# A nanobody against a pyridoxamine 5'-phosphate oxidase domain

The binder covered a surface of helices, loops and short stretches of strand, where exposed aromatic and aliphatic side chains lay beside polar ones. That surface belonged to a pyridoxamine 5'-phosphate oxidase N-terminal domain-containing protein from Actinomycetes. All structures and effects described here came from computational prediction, and real binding may differ.

Target sequence: MTLSTREREQFLAEPHIGALSVVERPDRAPLTVPIWYQYTPGGELWVRTGPDSRKARAIRSAGRFSLMVQRTEPTVRYVSVEGPVTRTAPDSHELSWEMAARYLPEDQVAAFVEYDRTRLGEHFVLYMRPEHWVAADLGSF

Starting nanobody (VHH): QVQLQESGGGLVQAGGSLRLSCAASGSIDGMYVMTWYRQAPGKQREWVATMIEGFFNFYASSVEGRFTLSRDNAKNTVYLQMNSLKPEDTAVYYCNLYQGKRDYWGQGTQVTVSS

A model of the two together, with the target as the first chain:
Amino acid sequence: MTLSTREREQFLAEPHIGALSVVERPDRAPLTVPIWYQYTPGGELWVRTGPDSRKARAIRSAGRFSLMVQRTEPTVRYVSVEGPVTRTAPDSHELSWEMAARYLPEDQVAAFVEYDRTRLGEHFVLYMRPEHWVAADLGSF
Amino acid sequence: QVQLQESGGGLVQAGGSLRLSCAASGSIDGMYVMTWYRQAPGKQREWVATMIEGFFNFYASSVEGRFTLSRDNAKNTVYLQMNSLKPEDTAVYYCNLYQGKRDYWGQGTQVTVSS
Repeated sequence: MTLSTREREQFLAEPHIGALSVVERPDRAPLTVPIWYQYTPGGELWVRTGPDSRKARAIRSAGRFSLMVQRTEPTVRYVSVEGPVTRTAPDSHELSWEMAARYLPEDQVAAFVEYDRTRLGEHFVLYMRPEHWVAADLGSF
Repeated sequence: QVQLQESGGGLVQAGGSLRLSCAASGSIDGMYVMTWYRQAPGKQREWVATMIEGFFNFYASSVEGRFTLSRDNAKNTVYLQMNSLKPEDTAVYYCNLYQGKRDYWGQGTQVTVSS
């Protein structure tokens, strides 16, 4: 079954672990890694990553990336979206907090934000405009 | 309806090791967060370690380097390996599962570290 525009955007807005894919070399399959992301329907999708990470270098070179999310209950559903990077921004406490609060229980957000700041290195933010979508609901198995 | 059961607690000498288990029953689909807390007598419950399923783990500074999370997918069980135990680690240890804005708690398992 295909998804309506509203359905695919609403699904992407839910906090799923994203599979980010980016062409690193034209003669190889894309680099694919898990990532947290933020998305509001009608808006841009954004991610936080290290500026010298392999994914960041590949995205900088390719100028675009894909992100797929999925679930298996109550039905098997996936949404994949790809588009160009439109801008970057420096990381901030506010953006780090917003991302963590999307995925973590309220009482652990502060602990994660501090852990991230002290142990996981510096980050920056990449914004992508969703342009091309692939989405399906495969029903219950 | 998720139910959690901790096990593996006990009495151990300082410097020793224990492995705690948190076994989940019921249906779990999608991203979840499994967290260990501990509570010593007369103190507030304290965060110990968190596993973000499919992503990564992170730890309170008091236990980092000594405690390690792992899981057994076949048994729906998360483990907390506790090494180099100190008397300060003495507490009841609780596991929590967070999914879909809901918390599920186990009953706790006692860890006692003698000096």

Residues are numbered sequentially along each chain, without an antibody numbering scheme. At the start, the binder's CDR2 lay across the target's hydrophobic residues, including W36, L104 and F112. CDR1 reached target T72 and E73, and binder T35, Y37 and T50 hydrogen-bonded to target Q108. Each step altered the reference, meaning the best design up to that point.

## CDR3 and the CDR2 turn

Introduced into the starting binder, G100->L was a predicted improvement for binding and gave the new reference. Neither residue at this CDR3 position made a steady target contact, and binder V33 lost its packing on target P105, so the contacts did not explain the gain. Replacing glycine may have stiffened the loop.

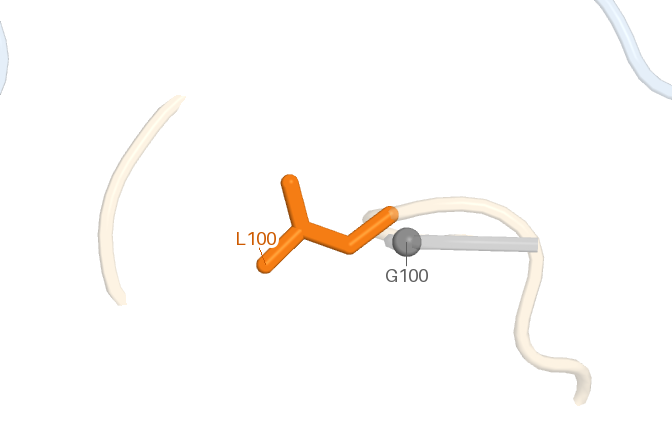
G100->L, with no target residue near enough to draw; close-ups show the old side chain in gray, the new one in orange and target residues in blue. In every panel, a dashed line is a polar contact in that particular model; a bond that most other predictions lack is treated as absent in the text.

In the G54->L variant, predicted recognition of the target was greatly improved, and the change was kept. The CDR2 glycine had made no steady contact, whereas leucine rested against target I17. Its binder neighbors gained contacts too: I52 with target F112, F55 with target I17 and F56 with target Y115. The added hydrophobic side chain probably seated the whole loop better.

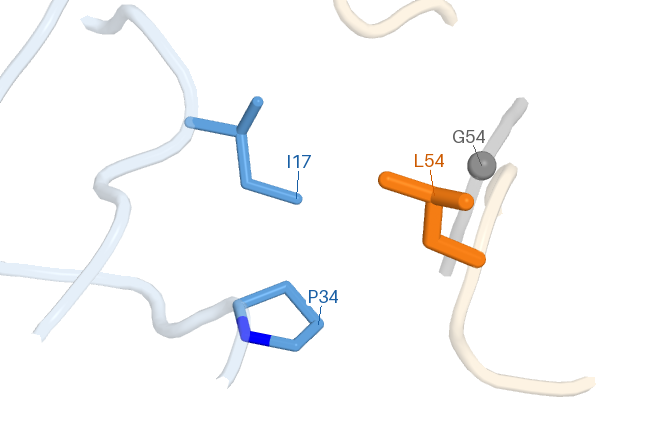
G54->L beside target I17 and P34.

Carrying F56->Y/K101->P, the binder was expected to attach much less firmly, and the pair was dropped. Tyrosine kept the phenylalanine's contacts with target F112, Y115 and L120. In CDR3, proline lost the lysine's hydrogen bond to the backbone of target A101, and binder L100 left target H16, which it had reached in the reference. This suggested a disturbed CDR3, although the changes were not tested separately.

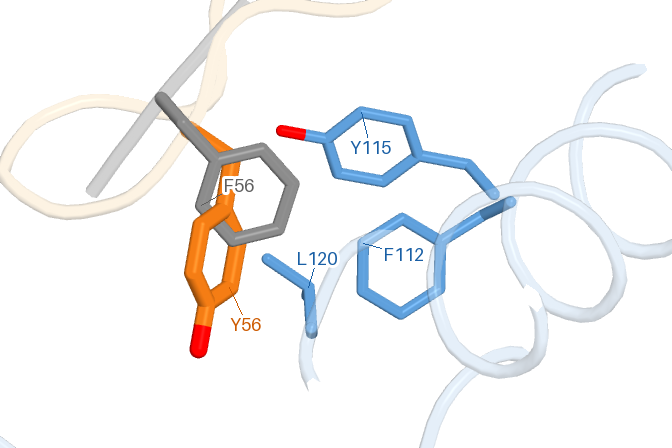
F56->Y with target F112, Y115 and L120.

Following S27->P/L54->T, the binder was modelled to bind more weakly, so the reference stood. CDR1 position 27 gave up only a glancing contact with target E73. Threonine at 54 lost the packing on target I17 and merely grazed target P34, while binder F56 came away from target Y115. A shorter, more polar side chain plausibly covered this patch less well, but the proline may have shared the cost.

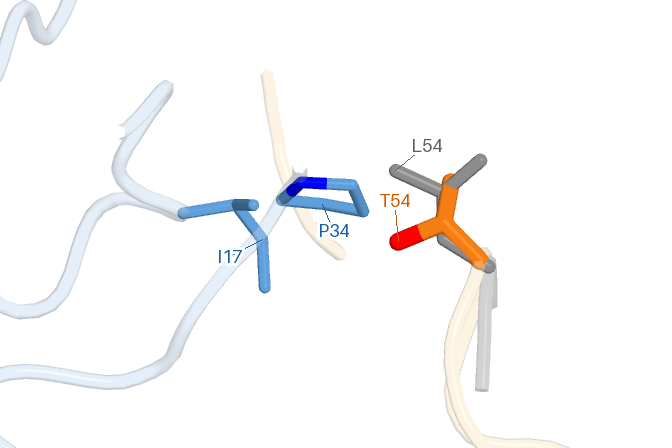
L54->T near target I17 and P34.

With F55->W, predicted binding deteriorated, and phenylalanine stayed. Tryptophan touched the same target residues, I17, P34, I35 and W36, while binder M31 lost contact with target Y103. The larger ring reached nothing new and may have nudged CDR1 aside.

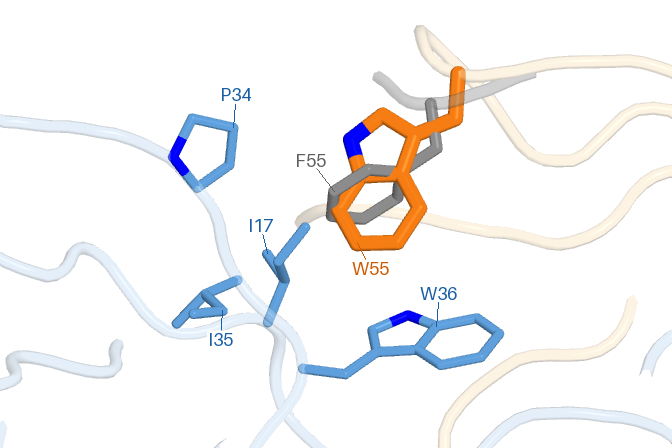
F55->W against target I17, P34, I35 and W36.

## The helical face and CDR1

Incorporating F58->T was predicted to reduce affinity sharply, and it was not kept. The CDR2 phenylalanine had lain across A111, F112 and Y115 on a target helix, and threonine reached only Y115. Binder Y37 also stopped packing against target D107. A small side chain apparently could not span this hydrophobic face.

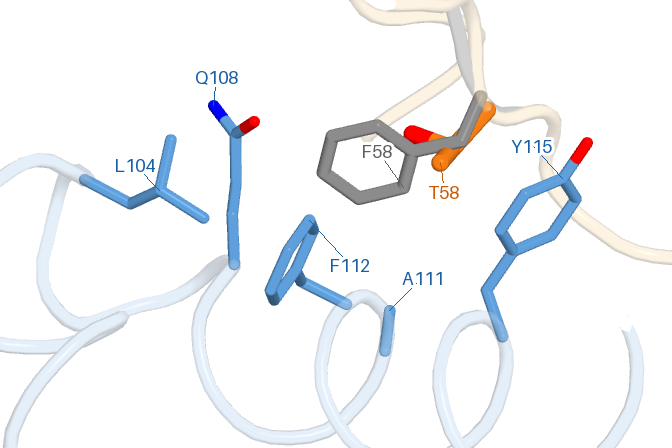
F58->T with target L104, Q108, A111, F112 and Y115.

D29->L/L100->I was a computed setback for binding and was discarded. The CDR1 aspartate had hydrogen-bonded to target T72 and to the backbone of T72 and E73. Leucine, with no polar side-chain atoms, only leaned on E73. Isoleucine at 100 loosened the packing on target P15 and H16, and the contacts of binder M31 with target Y103 and binder K101 with target A101 disappeared. Either change could have been responsible.

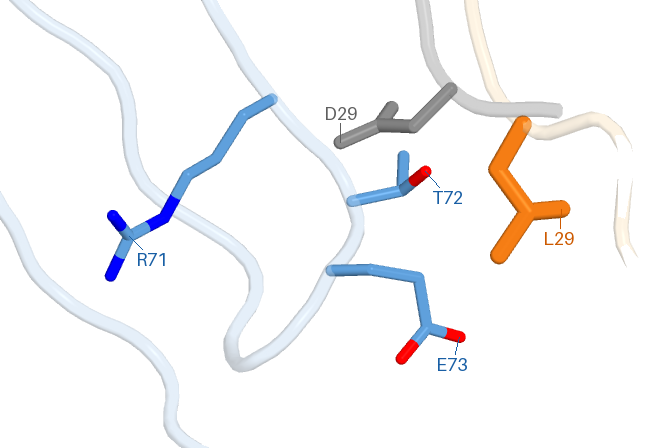
D29->L beside target R71, T72 and E73.

In the V33->N/D103->Q variant, modelled recognition was better, and both changes entered the reference. In CDR1, asparagine traded the valine's packing on target L104 for light contact with target Y103 and L104. In CDR3, glutamine brushed target P105, where aspartate had made no steady contact. Binder M31 lost target Y103. These faint contacts did not account for the gain, and neither change could be credited alone.

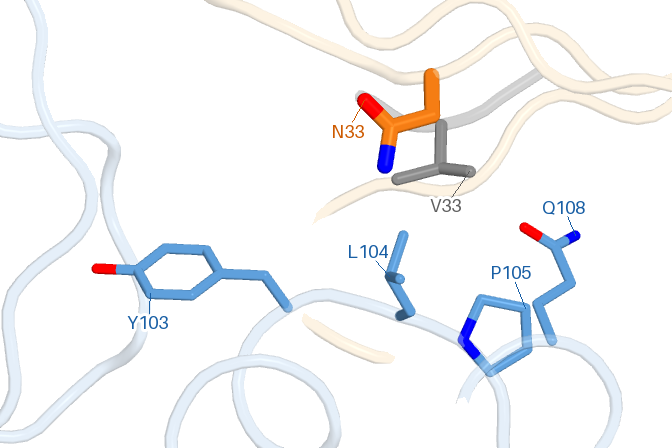
V33->N near target Y103, L104, P105 and Q108.

## The center of the interface

Carrying T50->D, the binder was expected to hold the target far less firmly, and threonine was retained. That CDR2 residue had hydrogen-bonded to target Q108, whereas the variant could not be placed on the target with confidence. Burying a negative charge among the polar groups around Q108 was a likely cost.

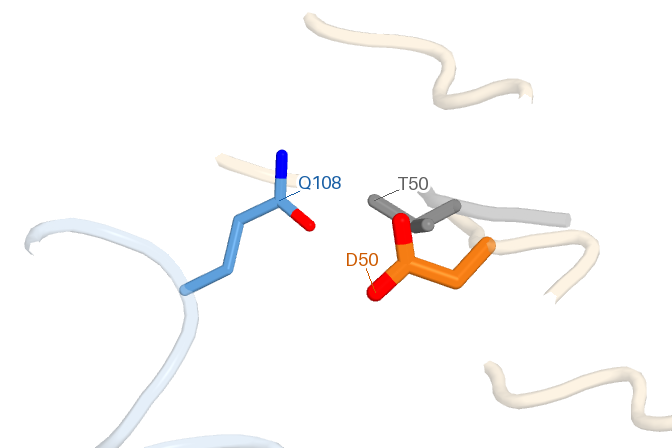
T50->D next to target Q108.

Following I52->F, predicted binding was much weaker, and the change was rejected. Isoleucine had fitted among target W36, L104 and F112. Phenylalanine kept the first two but exchanged F112 for target I17. Binder F56 and F58 picked up new contacts, yet binder F55 lost target I35 and W36, and binder F56 lost target L120. The ring seemed too bulky, forcing CDR2 to rearrange.

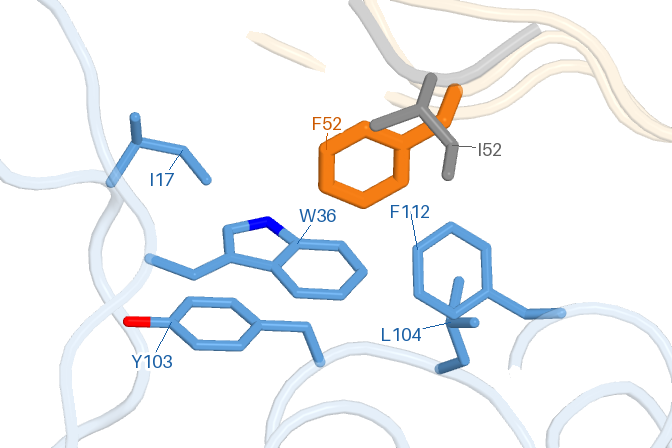
I52->F among target I17, W36, Y103, L104 and F112.

## The flanking loops and the helical face

With D29->E/Y98->R, computed binding deteriorated, and the reference was unchanged. Glutamate kept the aspartate's charge but none of its hydrogen bonds to target T72 and E73. In CDR3, arginine touched target P105 but not L104, whereas tyrosine had covered both. Binder M31 and F58 gained contacts, but the hydrogen bonds from binder T35 to target Q108 and from binder Y37 to target D107 broke.

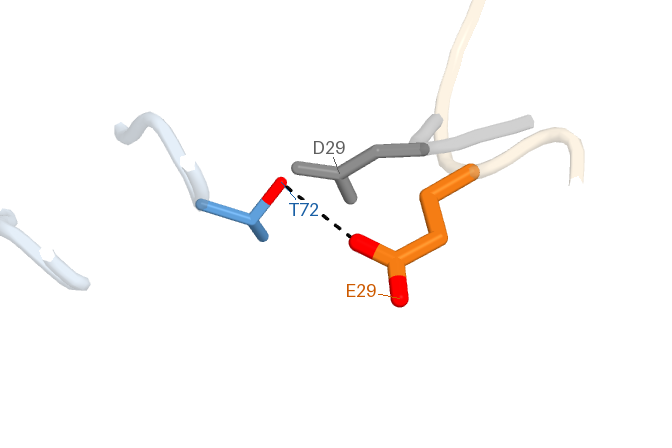
D29->E near target T72, with the old binder laid onto the new pose.

Incorporating Y98->R alone was also predicted to reduce affinity, so tyrosine stayed. Arginine again lost target L104, suggesting that a flat ring suited this nonpolar spot better than a flexible, charged chain. Binder F58 gained contact with target Q108, but binder D29 lost its hydrogen bonds even though it was unchanged. Their loss in the previous step therefore could not be pinned on glutamate.

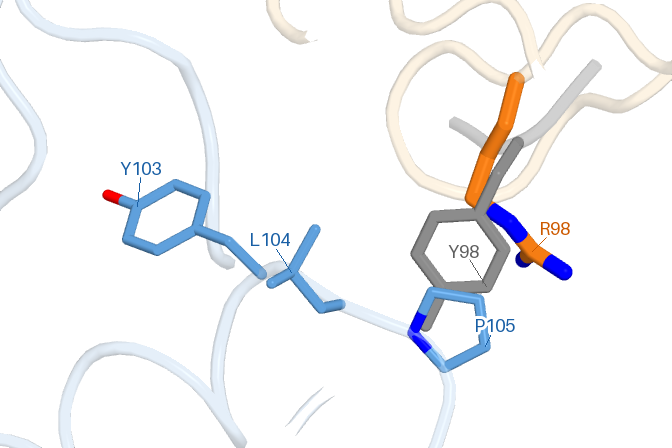
Y98->R beside target Y103, L104 and P105.

Introduced into the reference, F58->N was a major predicted setback and was dropped. Phenylalanine had covered target A111, F112 and Y115, while the asparagine variant had no reliable modelled position on the target. As with threonine, a small polar residue appeared a poor match for this face.

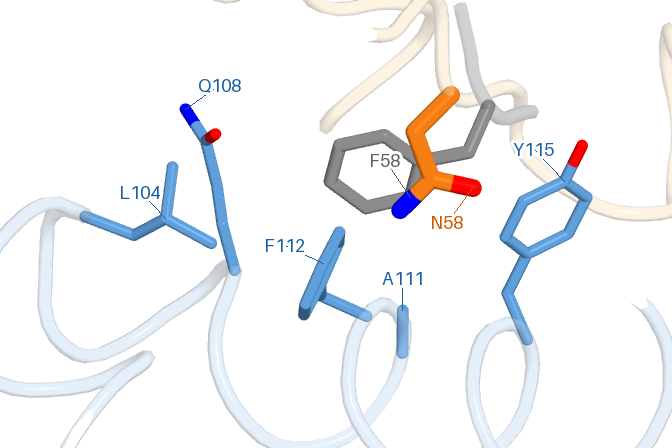
F58->N with target L104, Q108, A111, F112 and Y115.

## The tip of CDR2

In the E53->P/F55->L variant, predicted recognition improved, and the pair was carried forward. Proline lightly touched target I17, where glutamate had made no steady contact. Leucine kept target I17, P34 and W36 but gave up I35. Binder F56 gained target W36, binder I52 lost target F112, and binder D29 lost its bond to the backbone of target E73. Proline may have fixed the turn, or the smaller leucine may have eased crowding; this step could not distinguish them.

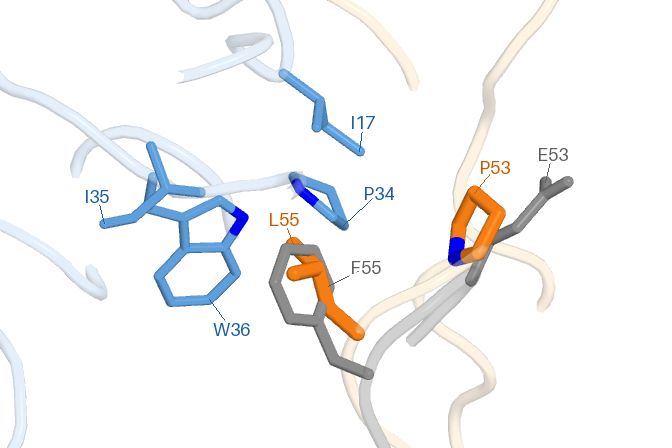
F55->L, made together with E53->P, beside target I17, P34, I35 and W36.

Carrying L55->D, the binder was expected to attach about as firmly as before, and the reference kept leucine. Aspartate lost all steady contact with target I17, P34 and W36, and binder F56 left W36. In return, binder I52 regained target F112, binder D29 regained its bond to target E73, and binder M31 met target P34. These shifts may have offset the loss, suggesting that packing at 55 was dispensable here.

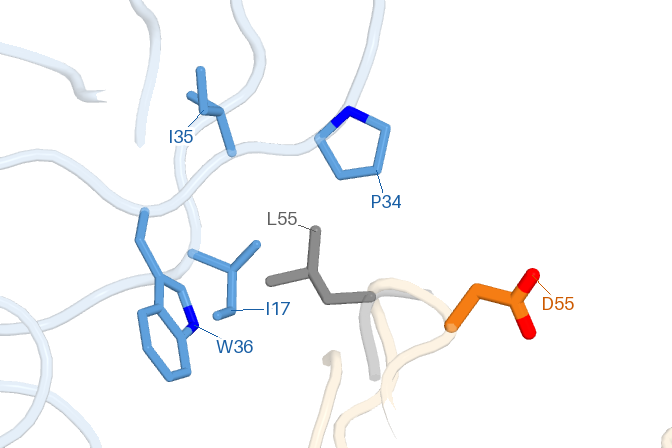
L55->D near target I17, P34, I35 and W36.

## The whole interface

The best design carried V33->N/E53->P/G54->L/F55->L/G100->L/D103->Q. It was predicted to bind far better than the start, with a confidently modelled interface. In that model, binder N33 hydrogen-bonded to the backbone of target Y103, and binder L54 rested on target P34.

Final sequence: QVQLQESGGGLVQAGGSLRLSCAASGSIDGMYNMTWYRQAPGKQREWVATMIPLLFNFYASSVEGRFTLSRDNAKNTVYLQMNSLKPEDTAVYYCNLYQLKRQYWGQGTQVTVSS

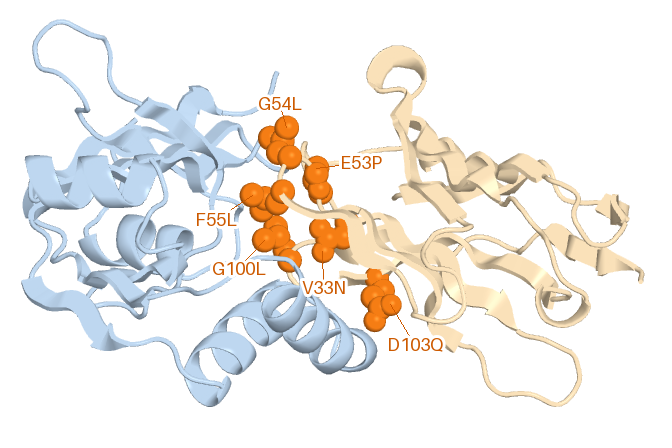
The final complex, with the target in pale blue, the binder in pale orange and side chains that differ from the start as orange spheres.

The predictions favored a hydrophobic CDR2 with side chains of fitting size: an aromatic ring at binder position 58 over target A111, F112 and Y115, isoleucine at 52 against target W36 and L104, and leucine at 54 near target I17 and P34. Binder F56 extended this cover to target L120. They also favored neutral threonine at binder 50, bonding to target Q108 alongside binder T35 and Y37, and tyrosine at binder 98 over target L104 and P105.

At the edges, leucine was preferred to glycine at binder 100. Binder D29 and K101 supplied hydrogen bonds to the target backbone, though they were only ever changed in pairs with other residues. Binder position 55 accepted leucine or aspartate. The predictions argued against extra bulk at binder 52 or 55, small polar residues at 58, a negative charge at 50 and arginine at 98.